Mutating a minibinder against TonB

The target was protein TonB from Flavobacterium: MIKKMLFVLALILKANISWSQEITVTKEEVIKEEIVPFPVLEDVPVFPGCEEEARNKKLTCFQEKLSEHISKNFNYPKEARKKKIQGRVSVIFVINAEGKIEIISTKVPEGCELLETEAIRIISLLPKMEPGKFRGETVSTKYLQPIIFNLK

The starting design was a 65-residue minibinder: DAERIAFYDWAIYQDGAWRFLQLAMRIAYAGDVTPAERREYRRLLRRFYRDFREGKGPIPADMQQ

In silico complex, binder last:
Amino acid sequence: MIKKMLFVLALILKANISWSQEITVTKEEVIKEEIVPFPVLEDVPVFPGCEEEARNKKLTCFQEKLSEHISKNFNYPKEARKKKIQGRVSVIFVINAEGKIEIISTKVPEGCELLETEAIRIISLLPKMEPGKFRGETVSTKYLQPIIFNLK
Amino acid sequence: DAERIAFYDWAIYQDGAWRFLQLAMRIAYAGDVTPAERREYRRLLRRFYRDFREGKGPIPADMQQ
Repeated sequence: MIKKMLFVLALILKANISWSQEITVTKEEVIKEEIVPFPVLEDVPVFPGCEEEARNKKLTCFQEKLSEHISKNFNYPKEARKKKIQGRVSVIFVINAEGKIEIISTKVPEGCELLETEAIRIISLLPKMEPGKFRGETVSTKYLQPIIFNLK
Repeated sequence: DAERIAFYDWAIYQDGAWRFLQLAMRIAYAGDVTPAERREYRRLLRRFYRDFREGKGPIPADMQQ
């Protein structure tokens, strides 16, 4: 839509408008288009403690450290334990271009809503990481992590 | 590359996403999968990509808070 106004303006300068809007839209689009799923990356994010691993070992290190983080911080919600609620909550999160963690969605089985808050809490405690890279550039990246809630 | 990004962006929300994406990442970064795992990956990839092209599968609309 705005593109049609831009072409009219390129021939005029009466509305004195669209030139700024073009630049702003372009920059925003580039930023949003840089959220890249892990299978597409050239370099995966580096979890603290994985800095010295060989490049082809960094994914495995990332997954091991993430698993250790989940185990270390895991607290079964008391109400969920009392009601014997079990399940698998998957958290989808972004490691942004600054290496910070942003949770964007969850997959919560029916009846497992009490588990969601704990799954989110565990992921929100992740440390800042070195961000991933795609085509030589730092990008925001997206990762899926299931968290298993089992009694015993 | 835009199609690959869109495909995996869609795939992350599908049933069976975890197993498929784990195989995809191991193939992409380590290359150390068994022949059976590589066959499983190809089967999953064909199914996922077909569904992607056909516009099937959930897009989580209810995950907003």

All structures and binding effects described here were computed, and none was measured.

The first round made I12->A in the binder's first helix, where isoleucine had packed against target strand residues I92, K142, Y143 and L144. The predicted interface was far less stable. Alanine only grazed the target, probably because a methyl group was too small to cover this largely nonpolar patch.

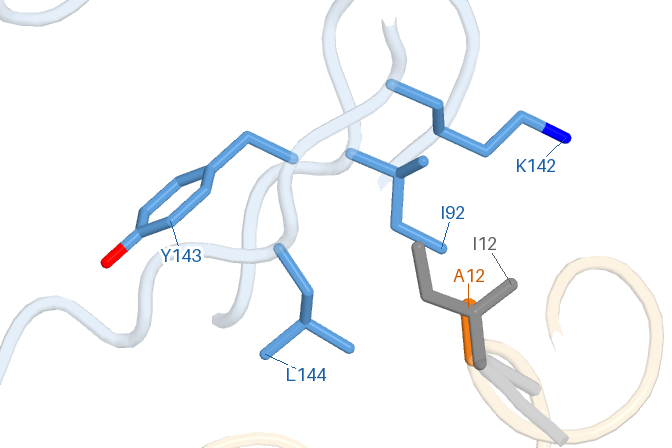
I12->A beside target I92, K142, Y143 and L144, with the old side chain gray, the new one orange and target residues blue. In every panel, a dashed line is a polar contact in that particular model; some don't hold up in repeat predictions, and the text doesn't count them.

Next came Y13->V, replacing a tyrosine that rested on target I92. In a word, the prediction was neutral, and the baseline stayed. Valine hardly reached I92, suggesting that the ring was dispensable. At target K107, a salt bridge from binder D15 replaced a backbone hydrogen bond from Q14.

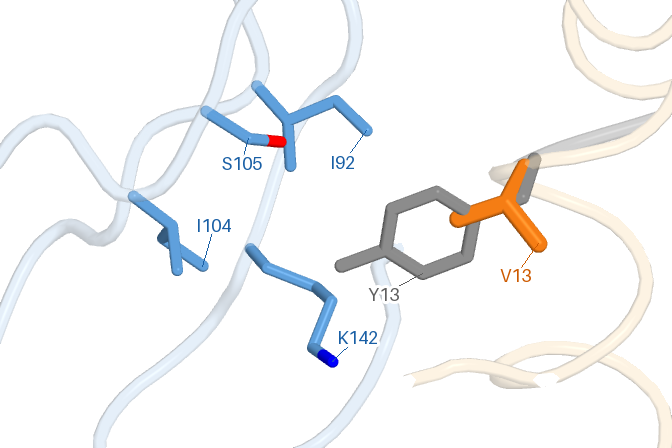
Y13->V near target I92, S105 and K142.

The third round combined I5->V, Y8->A, Q14->E and M63->T. Binder I5 had packed on target V40 and F134, Y8 had covered P37, P39 and V40, Q14 had bonded to K107, and M63 had no lasting contact. Predicted affinity fell far below the baseline. Of their packing partners, V5 kept only F134 and A8 only P37. Uncovering the target's P39 and V40 may have been costly, though no mutation could be blamed individually.

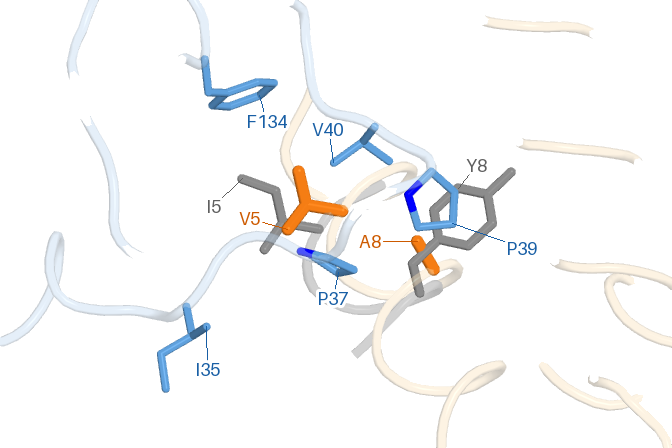
I5->V and Y8->A near target P37, P39, V40 and F134.

Y29->L altered the second helix, where tyrosine had hydrogen bonded to the target backbone at F38 and L41 and packed against F38, L41, V44 and L59. The modelled binder was far inferior to the baseline. No reliable bound arrangement emerged, plausibly because leucine lacked both the ring's reach and its hydroxyl.

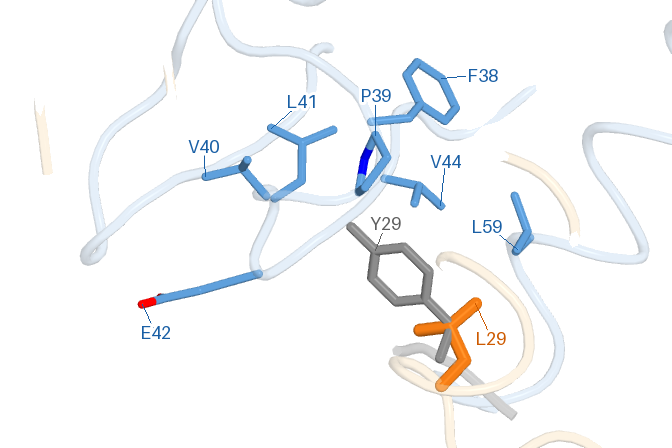
Y29->L, overlaid on the earlier pose, near target F38, L41, V44 and L59.

D9->E, Q14->P, Q22->N and R26->H followed together. Binder D9 had formed a salt bridge with target K142, Q14 and Q22 had hydrogen bonded to K107 and Q63, and R26 had no steady partner. The set was predicted to lower binding sharply. The binder could not be placed with confidence, so contacts offered no explanation, although proline may have strained the loop.

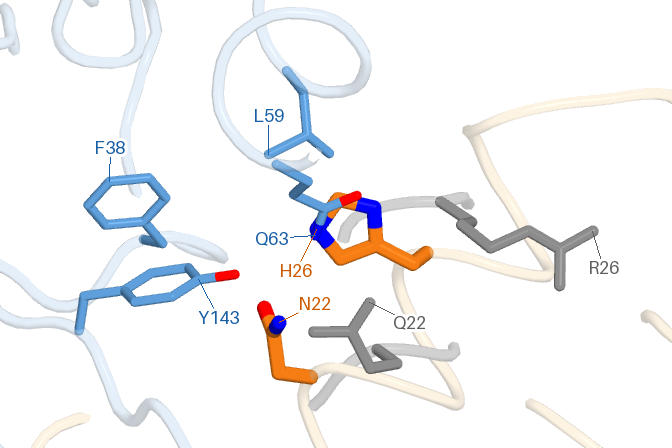
Q22->N and R26->H, overlaid on the earlier pose, near target L59, Q63 and Y143.

Y13->Q again changed the tyrosine lying on target I92. It did essentially nothing to predicted binding and was not adopted. Glutamine gave up that packing, while its backbone hydrogen bonded to target K107. Position 13 seemed to accept both polar and nonpolar side chains.

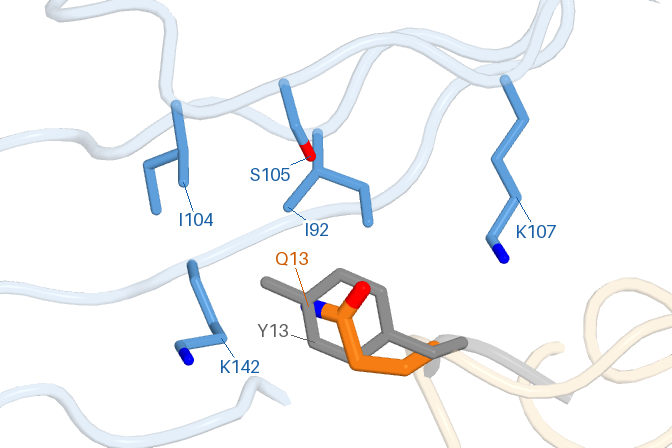
Y13->Q near target I92, K107 and K142.

A28->K replaced a second-helix alanine that only brushed target P39. The modelled interface was more stable, and this variant became the baseline. Lysine packed on P39 and hydrogen bonded to the target backbone at P39, V40 and L41. Its long chain probably delivered an amino group to carbonyl oxygens beyond alanine's reach.

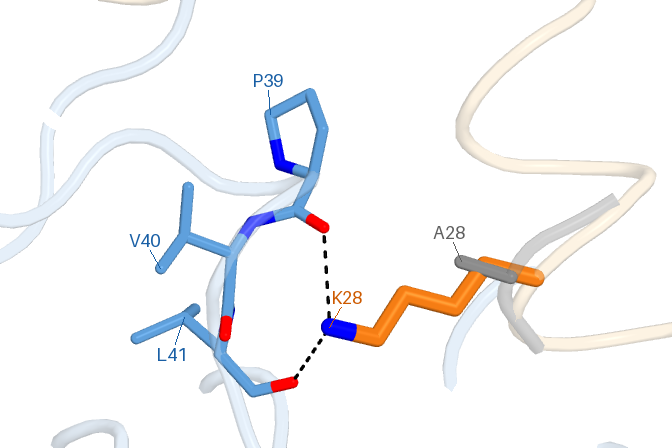
A28->K beside target P39, V40 and L41.

W18->H changed a second-helix tryptophan that packed on target R88, L144 and P146. The one-word prediction was better, and H18 joined K28 in the baseline. Histidine kept the P146 contact and hydrogen bonded to R88, although binder Y29 lost its packing on target F38. A small polar ring may have suited the arginine's surroundings better than a bulky indole.

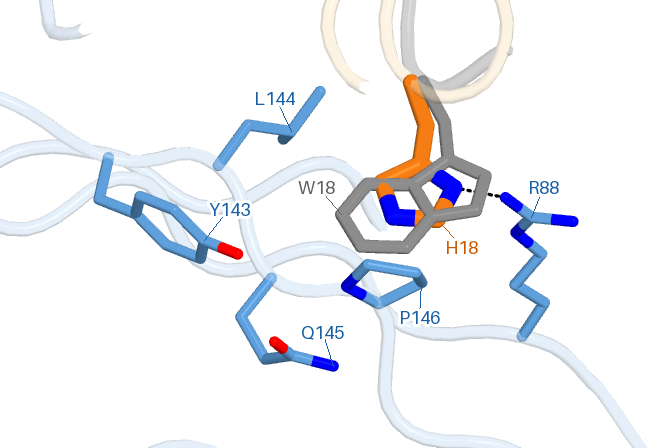
W18->H near target R88, L144 and P146.

The ninth round made D1->S, I5->P, D15->E and K28->L. Binder D1 had skimmed target F134 and R135, I5 had packed on P37 and V40, D15 had paired with K107, and K28 had bonded to the target backbone. Computed affinity dropped steeply, and no dependable pose was found. Proline could have disrupted the first helix, and leucine could not make lysine's hydrogen bonds, but these effects were not separated.

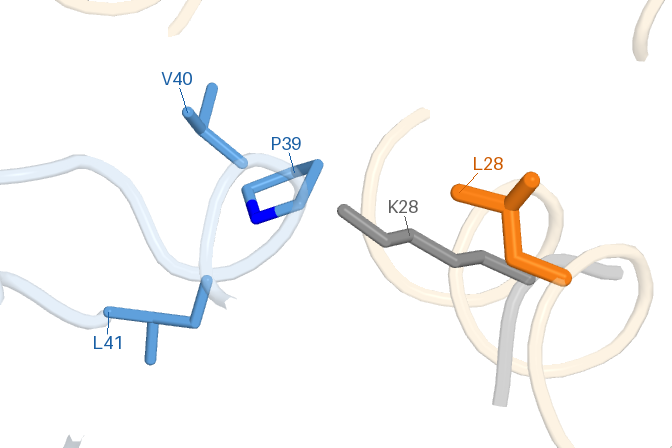
K28->L, overlaid on the earlier pose, near target P39, V40 and L41.

I59->P changed a binder loop residue with no stable target contact. The variant was predicted to be on par with the baseline, which was retained. Proline also stayed clear of the target, which probably explained the tolerance.

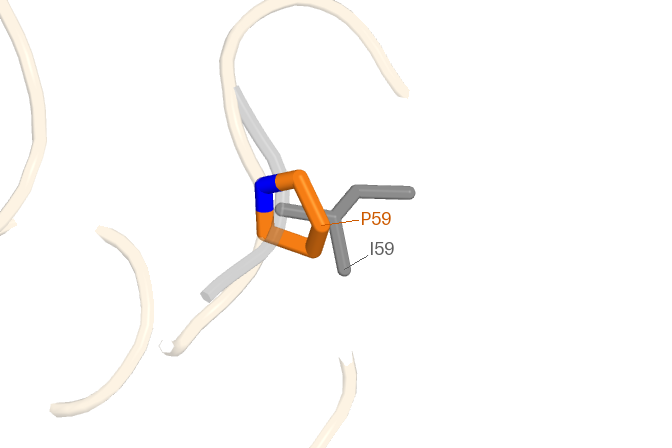
I59->P, with no target residue close enough to draw.

I5->L, I12->L, Y13->V and Q14->N came next. Binder I5 had touched target P37 and V40, I12 had touched I92, K142 and L144, Y13 had lain on I92, and Q14 had grazed K107. Together they were expected to lower binding greatly. L5 traded P37 for F134, and neither L12 nor V13 packed on I92. Leaving that hydrophobic target residue uncovered was one possible cause.

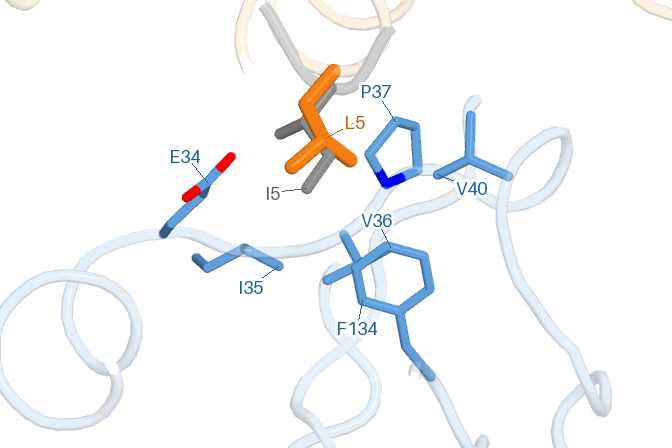
I5->L near target P37, V40 and F134.

Another round joined R4->I, H18->V, K28->Y and Y29->M. Binder R4 had packed on target V40, H18 had bonded to R88, and K28 and Y29 had bonded to the backbone between F38 and L41. The combination reduced predicted binding by a wide margin. V18 and M29 still packed against the target, but the hydrogen bonds from positions 18, 28 and 29 vanished. Nonpolar contact apparently did not compensate.

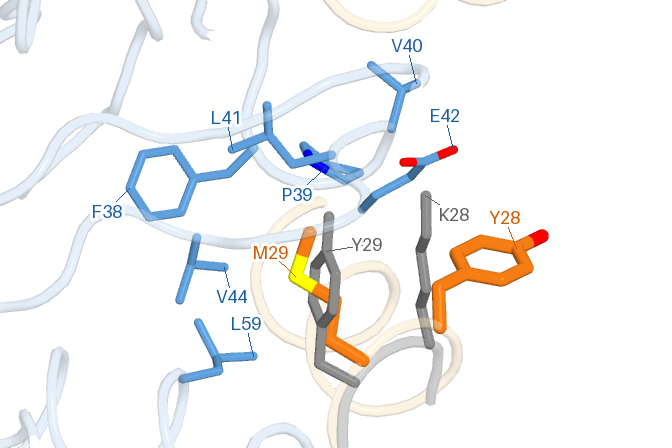
Y29->M and K28->Y near target F38, P39, L41 and L59.

R4->Q, Y8->W, D9->Y and Y29->F were then combined. Binder R4 and Y8 had shared target V40, with Y8 also on P37 and P39, while D9 had paired with K142 and Y29 had anchored the target backbone. The computed interface was less stable. Q4 lost contact, W8 left P37, and Y9 exchanged the salt bridge for contacts including a hydrogen bond to target E34. F29 kept tyrosine's packing without its hydrogen bonds, consistent with a role for the hydroxyl, though not isolating it.

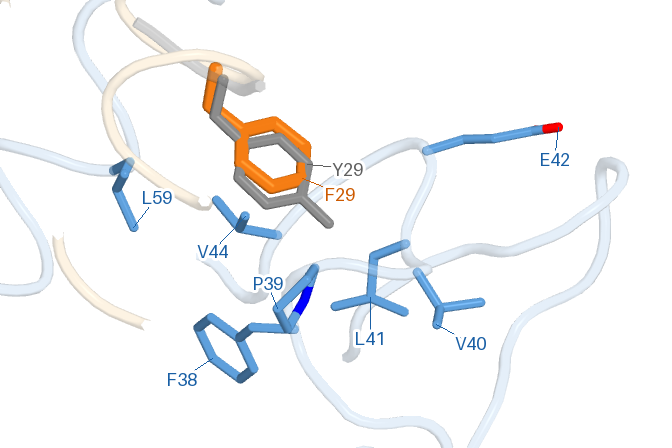
Y29->F near target F38, L41, V44 and L59.

The fourteenth round made D1->L, Y13->K, A17->N and Y29->L. Binder D1 had lightly touched target F134 and R135, and A17 had grazed L144, while Y13 had packed on I92 and Y29 had held the backbone at F38 and L41. In brief, the prediction was far worse. L29 packed on target F38, L41, V44 and L59, but tyrosine's hydrogen bonds disappeared, as did those of the unchanged K28. The two neighbors may have worked as a unit.

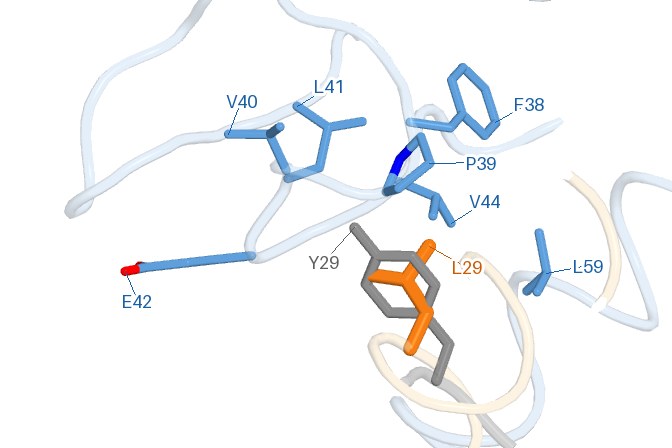
Y29->L near target F38, P39, V40 and L41.

I12->M replaced the isoleucine contacting target I92, K142 and L144. Predicted affinity roughly matched the baseline, which stayed unchanged. Methionine packed on I92, K142 and Y143, and binder L21 picked up target L144. A long, flexible side chain seemed able to cover the patch equally well.

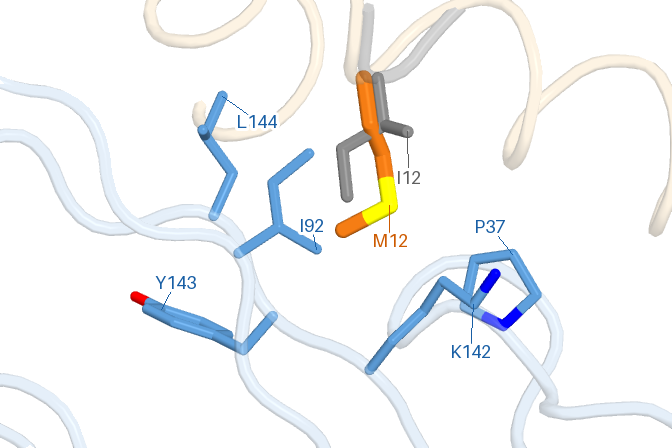
I12->M near target I92, K142, Y143 and L144.

Y8->L removed the ring spanning target P37, P39 and V40. The resulting binder was predicted to be far inferior to the baseline. Leucine reached both prolines but not V40, and binder I5 lost target P37. In this setting, the smaller side chain probably left the surface poorly covered.

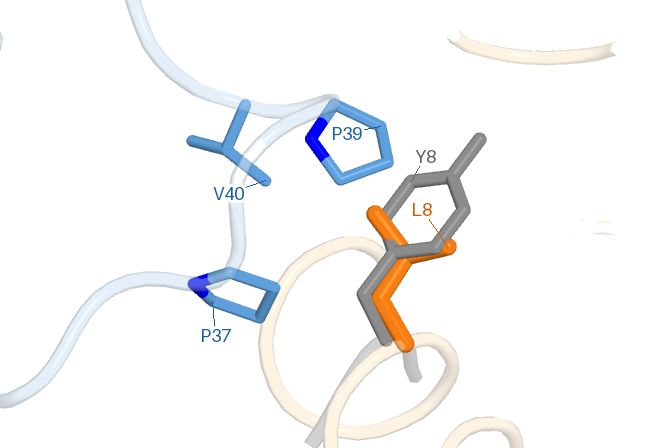
Y8->L beside target P37, P39 and V40.

The next round combined Y8->L, I12->M, Q22->N and A24->L. Binder Y8 had covered target P37, P39 and V40, I12 had touched I92, K142 and L144, Q22 had bonded to Q63 and Y143, and A24 had no persistent contact. The set was predicted to raise binding and became the baseline. L8 packed only on P37, but L24 now covered P39, which Y29 also gripped. M12 added Y143 to isoleucine's contacts, and N22 kept the Q63 bond. L24 may have filled space vacated by tyrosine, offsetting a mutation that had scored poorly alone, but its contribution was never tested separately.

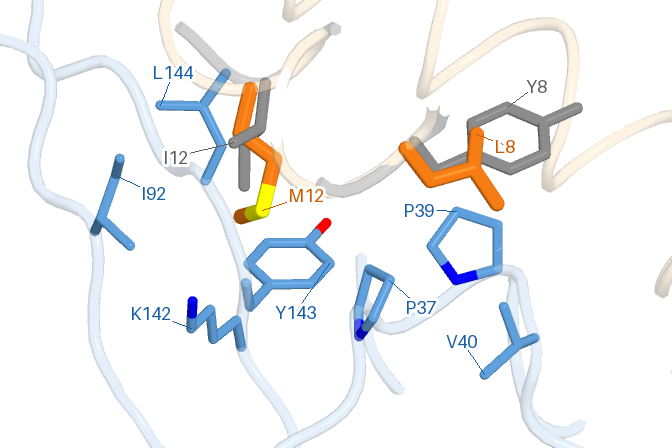
I12->M and Y8->L near target P37, P39, I92 and L144.

This design was the best overall, with a confidently modelled interface and far better predicted binding than the start. It carried Y8->L, I12->M, W18->H, Q22->N, A24->L and A28->K.

Its sequence was: DAERIAFLDWAMYQDGAHRFLNLLMRIKYAGDVTPAERREYRRLLRRFYRDFREGKGPIPADMQQ

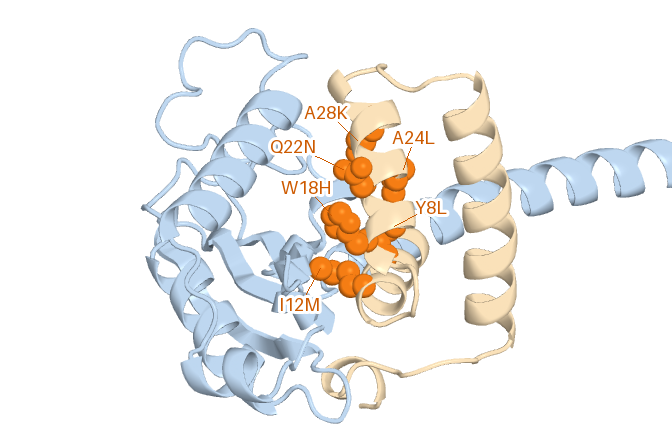
The final complex, with the target pale blue, the binder pale orange and the mutated side chains as orange spheres.

Overall, the predictions favored hydrogen bonds to the target backbone from F38 to L41, supplied by binder Y29 and K28, together with nonpolar packing by Y29 and M25 around target F38, P39 and L59. They favored isoleucine or methionine at binder position 12 against the target's strands, and histidine over tryptophan at 18, near target R88 and P146. Target P37 and P39 were well served by tyrosine at 8, or by leucines at 8 and 24 in the final combination. Salt bridges from binder D9 and D62 to target K142 and from D15 to K107, and a hydrogen bond from N22 to Q63, completed the interface, though none was tested alone. Binder positions 13 and 59 appeared tolerant. The predictions argued against alanine at 12, shrinking Y8 without other changes, and replacing Y29 or K28 with side chains that lose their hydrogen bonds.